# Shaping a nanobody against a restriction endonuclease S subunit

The target is restriction endonuclease subunit S from Bacteroidaceae, possibly just one domain of it: MGKPNVRIAECLECTSSTLQESEVSEVGTYPVYGANGIVGYLDSYNTSDEAIIYIVKDGSGVGSVAYVKGRCSATGTLNILTAQKDYSLQFLYYLLKVFNYDPYKTGMAIPHIYFKDYGKTKIFCPSYNVQLLYARMLVAIDTKLLTEEKYLYRLNCQKQYLLRQMFI

The starting binder is a nanobody (VHH): QVQLAESGGGLVQPGGSLRLSCSASGGIDSLDDVGWYRQAPGKQRELVASIGSNPKFGTNYADSVKGRFTISRDNVEKRVYLEMNNLKPEDTAVYYCNAIKDIKLYWGQGTQVTVSS

Folding the sequences together gives this model.
């Protein structure tokens, strides 16, 4: 692993939303994301057509990171992150998943993080071509993990079925 | 051991089109990710496009080819294609099929694409 060479704020652009959950419907064309995932839908969107990263910036789930592709909206509980020129959003997504946000958490009852604080931290970014290769490899590994998790779930269901059949 | 085979290279005029094709021993469906790299004389090999099996992350393209090149997977023919449109002289390079399987990289022997008036 190379030495840290760039600040998070130099790799990512952060924007915020004022969208409230009270403005969201149960039906609509585009999903709306909040701290706990999809909170509803709207026929409008407040992100670009391209992919984004969002981070939960307050509450019990603070620091949770997701990668989202397609038109969507984010509520005010999220930071919306997009990649600067010459940085791979997919590579940065995986970096942020292992990033330690604990030093940047504030607030006693309701923890909060601010991009102005965690964005100052230096991270290691290799060349753009290397970022792309790492992203391809990490996505491939994650896809295999998801497949194995689904298989494990099916096996557990089969086991539970057999146990029920054997011990009436 | 994965063996990759490319086809579809050749000589074309600026503004022309070519379609590259990649196949694999054991089938392209067994691969975790398939991509196209290119290397022009005196330059480093660079990623042109890639396509994985996870729709969440989609396809990837180099900025220099966005809107002109399209990577696709054909599950019937068991091939990955690179459709190259509006070709420019700077697209002249050897194009390599590349695959990821079980965190290992595999390379084809390459196919020459030459764009010249």
């Amino acid at each position: 692993m190379g030495k840290p060479n760039v600040r998070i704020a130099e790799c990512l652009e952060c924007t915020s939303s004022t969208l409230q959950e009270s403005e969201v419907s149960e039906v609509g064309t585009y999903p709306v994301y909040g701290a706990n995932g999809i909170v509803g839908y709207l026929d409008s969107y407040n992100t670009s057509d391209e992919a984004i990263i969002y981070i939960v910036k307050d509450g019990s789930g603070v620091g949770s990171v997701a990668y989202v592709k397609g038109r969507c909206s984010a509520t005010g509980t999220l930071n919306i992150l997009t990649a600067q020129k010459d940085y791979s959003l997919q590579f940065l997504y995986y970096l942020l998943k292992v990033f330690n946000y604990d030093p940047y958490k504030t607030g006693m009852a309701i923890p909060h993080i601010y991009f102005k604080d965690y964005g100052k931290t230096k991270i290691f970014c290799p060349s753009y071509n290397v970022q792309l290769l790492y992203a391809r490899m990490l996505v491939a590994i994650d896809t295999k993990l998801l497949t194995e998790e689904k298989y494990l779930y099916r096996l557990n269901c089969q086991k539970q079925y057999l146990l029920r059949q054997m011990f009436i | 051991q994965v063996q990759l085979a490319e086809s579809g290279g050749g000589l074309v005029q600026p503004g022309g089109s070519l379609r590259l094709s990649c196949s694999a021993s054991g089938g392209i469906d067994s691969l975790d990710d398939v991509g196209w790299y290119r290397q022009a004389p005196g330059k480093q090999r660079e990623l042109v496009a890639s396509i994985g099996s996870n729709p969440k992350f989609g396809t990837n393209y180099a900025d220099s080819v966005k809107g002109r090149f399209t990577i696709s997977r054909d599950n019937v023919e068991k091939r990955v294609y690179l459709e190259m449109n509006n070709l420019k002289p700077e697209d002249t390079a050897v194009y390599y099929c590349n695959a990821i399987k079980d965190i290992k990289l595999y390379w084809g022997q390459g196919t020459q694409v030459t764009v010249s008036s």

The site is mostly helical, taking in target residues Q90, Y93, Y94 and a stretch from N129 to K144, with Y67 and K69 on a neighboring strand. Numbering runs sequentially along each chain and follows no antibody scheme. All structures and binding outcomes here come from prediction, not from experiment. Each round makes one or more substitutions in the current lead, the best design so far, and is compared with it.

## CDR2 beside the target's strand

What does K56I do to the starting design? The binder's K56, in CDR2, rests against target Y67. The variant outperforms the start in silico and becomes the current lead. I56 keeps the same partner, so a compact hydrophobic side chain probably suits the tyrosine ring better than a flexible, charged one.

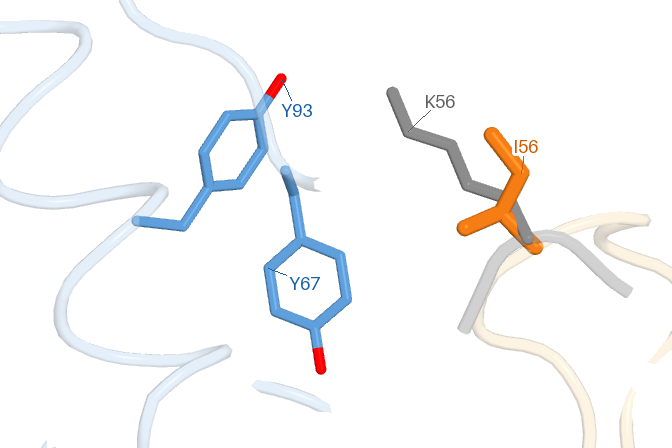
K56I near target Y67 and Y93, with the old side chain gray, the new one orange and target residues blue. Throughout, dashed lines are the polar contacts of just the one model drawn; the description keeps to bonds found in a majority of the models.

## CDR1 and CDR3 along the helix

How does I100S fare? I100, in the binder's CDR3, lies against target R136 and M137. Serine is expected to hurt badly and is dropped. The variant cannot be placed reliably on the target, perhaps because a small polar residue fails to cover the methionine and the arginine's aliphatic stem.

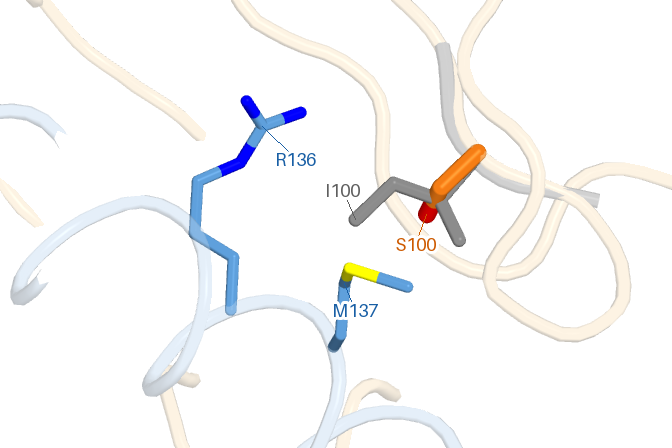
I100S laid onto the lead's pose, with target R136 and M137.

What comes of G35W/D102E? The binder's G35, in CDR1, only grazes target R136, while D102 in CDR3 forms a salt bridge with target K144. The pair underperforms by a wide margin in silico, and no dependable pose emerges. Tryptophan may crowd the space near R136, or the longer acid may be misaligned with K144, but the effects cannot be separated.

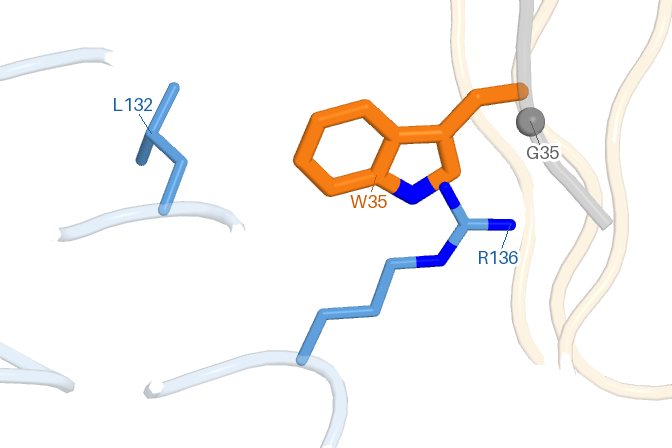
G35W with target L132 and R136.

What is the effect of D32I? The binder's D32, in CDR1, sits against target K144 and forms a salt bridge with it. The substitution is expected to hurt, so aspartate stays. I32 makes no lasting contact with the target. Binder L47 and S50 also lose touch with R136, and N54 loses its hydrogen bond to target T143, suggesting that the charge pair helps seat the wider interface.

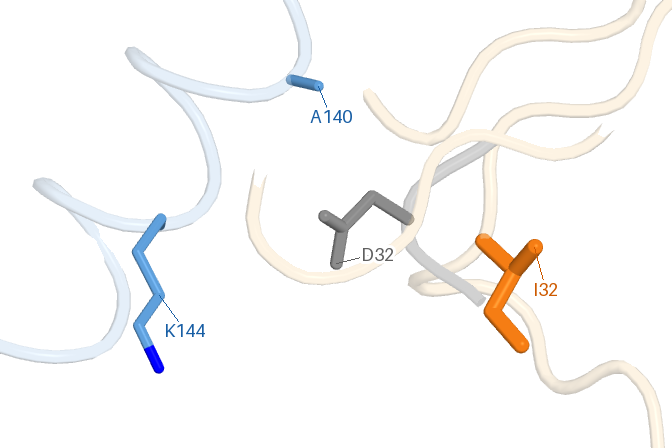
D32I with target A140 and K144.

Does V34I change anything? V34, also in the binder's CDR1, just brushes target R136. The variant comes out about level in silico, and the lead keeps valine. I34 makes the same faint contact, so the extra carbon seems to add little.

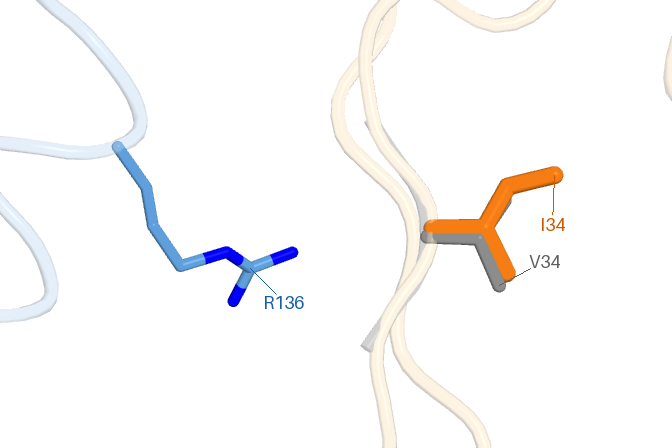
V34I with target R136.

## CDR2 and CDR3 across the site

What happens with F57M/I103V? The binder's F57, in CDR2, nestles among target Y67, Q90, Y93 and V139, and I103 in CDR3 meets target I141. Together the substitutions are expected to hurt severely, and the lead is unchanged. The modelled binding mode becomes uncertain. Both alter hydrophobic contacts, and this round cannot assign the loss to either.

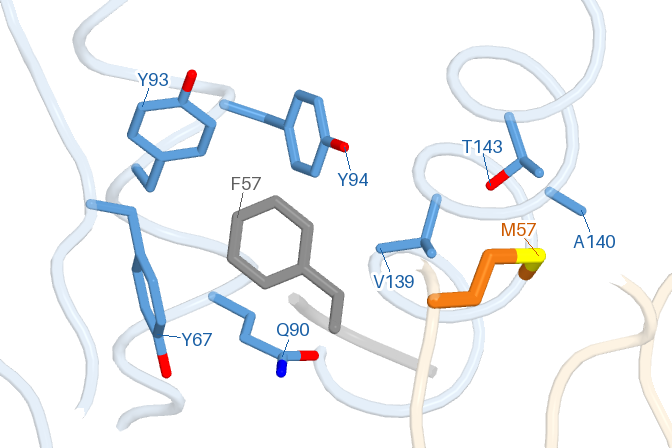
F57M laid onto the lead's pose, among target residues including Y67, Q90, Y93 and V139.

Where does S50N leave the design? The binder's S50, in CDR2, lies against target R136. Asparagine outperforms serine in silico and joins I56 in the current lead. N50 has the same partner, and its slightly larger, uncharged side chain may fill the space beside the arginine more snugly.

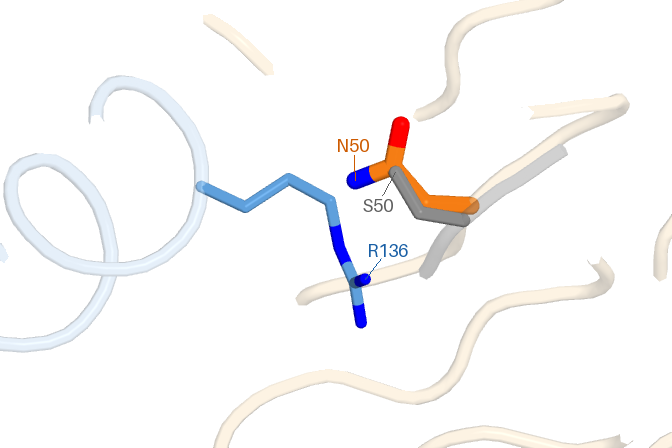
S50N with target R136.

Does K104R matter? K104, in the binder's CDR3, has no consistent contact with the target. Predicted binding is essentially unchanged, and lysine is retained. R104 finds no steady partner either, as might be expected when one positive residue replaces another outside the interface.

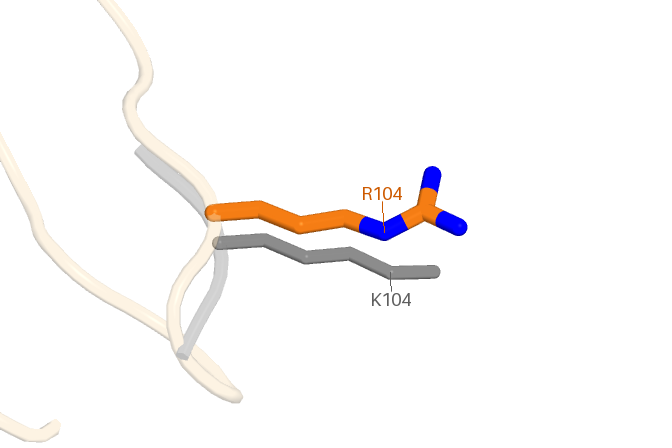
K104R, with no target residue close enough to draw.

What about N50R? The binder's N50 now rests against target R136. Arginine underperforms drastically in silico, so asparagine remains. No trustworthy pose is found, plausibly because the substitution puts a bulky positive side chain next to another positive charge.

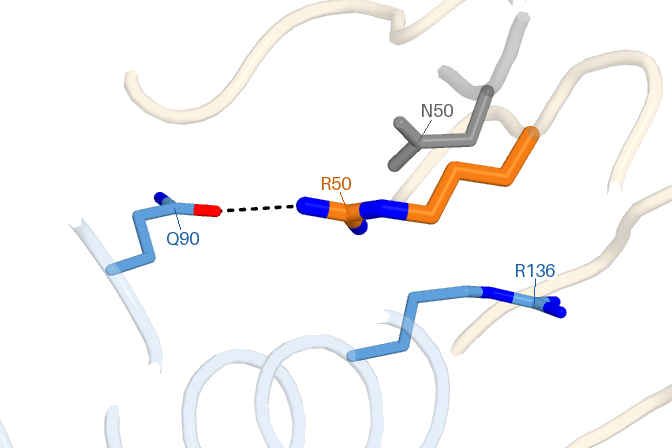
N50R with target Q90 and R136.

## The K144 and Y67 edges

How does the design respond to D32H? The binder's D32 is still paired with target K144. Histidine is expected to hurt and is set aside. H32 only skims target A140 and K144, and the salt bridge from binder D102 to K144 disappears too. A largely neutral ring apparently cannot hold the lysine as aspartate does.

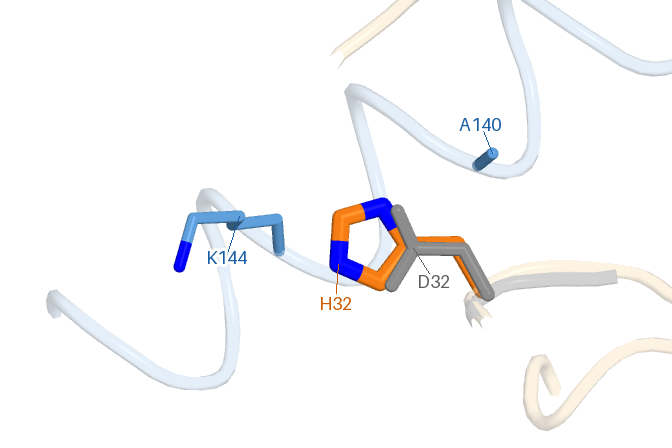
D32H with target A140 and K144.

What does I56K do now that N50 is present? The binder's I56 lies against target Y67. Restoring lysine underperforms in silico, and the lead keeps isoleucine. K56 still reaches Y67, and binder N54 gains contact with target T143, so the contacts alone do not explain the drop. It does agree with the earlier preference for a hydrophobic residue here.

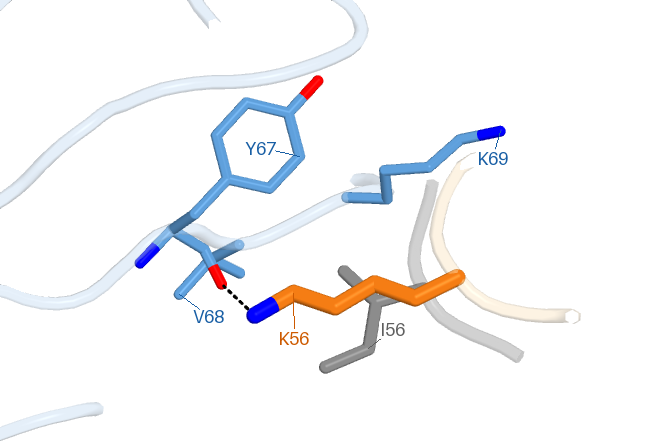
I56K with target Y67, V68 and K69.

What follows from D32E/D102L? Both of these binder aspartates form salt bridges with target K144. The combination is expected to hurt greatly and is not kept. E32 makes only glancing contact with target A140 and K144, and L102 scarcely reaches K144, although N54 again gains contact with T143. Losing the bridges is the likely cause, with each substitution's share unknown. Glutamate keeps the charge here yet fails to keep the pairing.

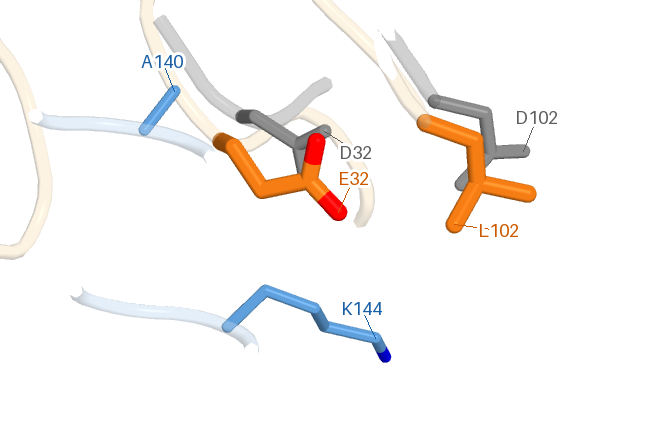
D32E/D102L with target A140 and K144.

## CDR1 and the tyrosine patch

How does L31A/F57M turn out? The binder's L31, in CDR1, has no steady target partner, while F57 touches target Y67, Q90, Y93 and V139. This variant outperforms the current lead in silico and replaces it, with I56 and N50 carried along.

A31 remains out of contact. M57 keeps phenylalanine's partners, adds target Y94 and makes a backbone hydrogen bond with Q90, while binder D33 settles against target R136. Flexible methionine may follow this surface more closely, but L31A could be reshaping CDR1, so neither gets sole credit. Methionine is evidently tolerated in this setting, which casts suspicion on I103V in the earlier pair, though the surrounding sequence also differed.

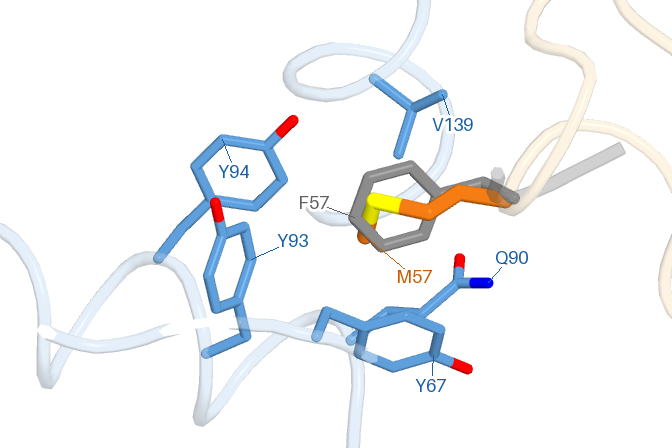
F57M with target Y67, Q90, Y93, Y94 and V139.

## The charge pairs at R136 and K144

What is the result of D33N/D102N? The binder's D33, in CDR1, lies along target R136 and forms a salt bridge with it, and D102 pairs with target K144. The variant falls far short in silico, underperforming the lead, and has no convincing pose. Asparagine is close to aspartate in shape, so the lost charge is the likely cause, at either position or both.

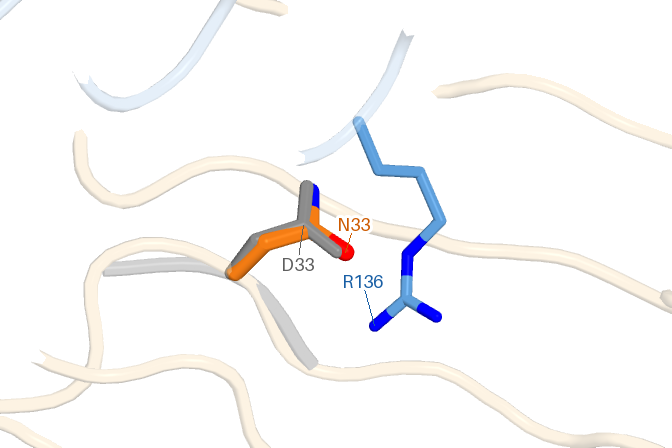
D33N laid onto the lead's pose, with target R136.

And what of D33E? This lengthens the binder's salt-bridge partner for target R136 while keeping its charge. It is expected to hurt sharply, and aspartate stays. The complex can no longer be modelled with confidence, which suggests that the acid's exact reach matters in the crowded space around R136.

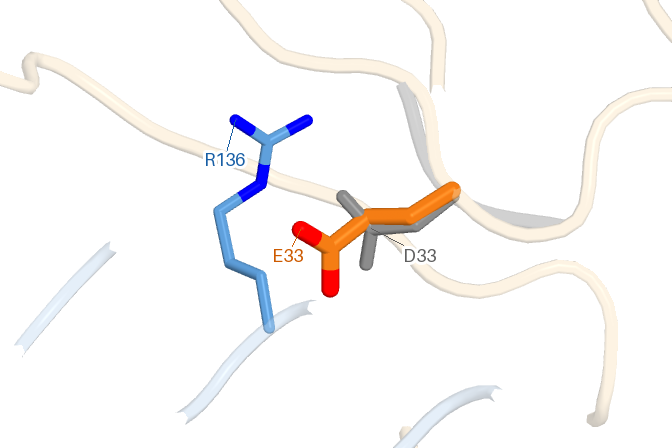
D33E laid onto the lead's pose, with target R136.

## The complete interface

The best design overall carries L31A/S50N/K56I/F57M. It far outperforms the start in silico, and its interface is predicted with confidence.

Its sequence is: QVQLAESGGGLVQPGGSLRLSCSASGGIDSADDVGWYRQAPGKQRELVANIGSNPIMGTNYADSVKGRFTISRDNVEKRVYLEMNNLKPEDTAVYYCNAIKDIKLYWGQGTQVTVSS

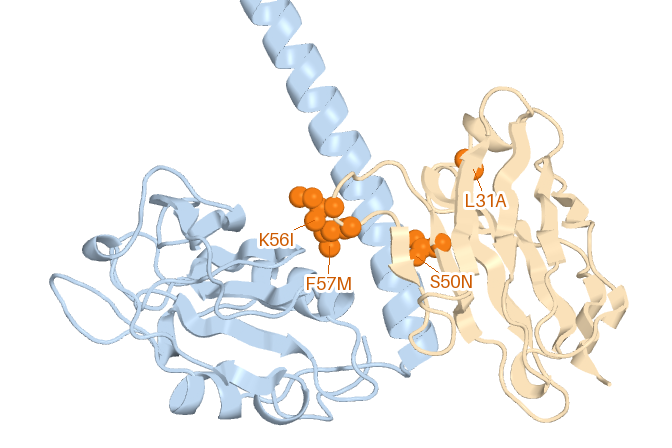
The final complex, with the target pale blue, the binder pale orange and side chains that differ from the start as orange spheres.

What does this target want from a binder? The predictions favor a close-fitting enclosure for target R136. Binder D33 supplies a short acid, Y37 and N98 supply hydrogen bonds, and L47, N50 and I100 surround the side chain. They also favor aspartates at binder positions 32 and 102 to meet target K144, although 102 is only ever changed alongside another position.

Elsewhere the predictions favor hydrophobic side chains: I56 against target Y67, and M57, introduced with A31, in the tyrosine-rich patch. The modelled complex also keeps binder I100, I103 and L105 over target M137, I141 and L133. Binder R45, N54, T59 and N60 add hydrogen bonds, though their importance is untested.

The changes to avoid, by these predictions, are arginine at binder position 50, serine at 100, lysine at 56, and neutralizing or lengthening the aspartates that face R136 and K144. Tryptophan at 35 and valine at 103 are suspect but never isolated, while conservative substitutions at 34 and 104 are expected to make little difference.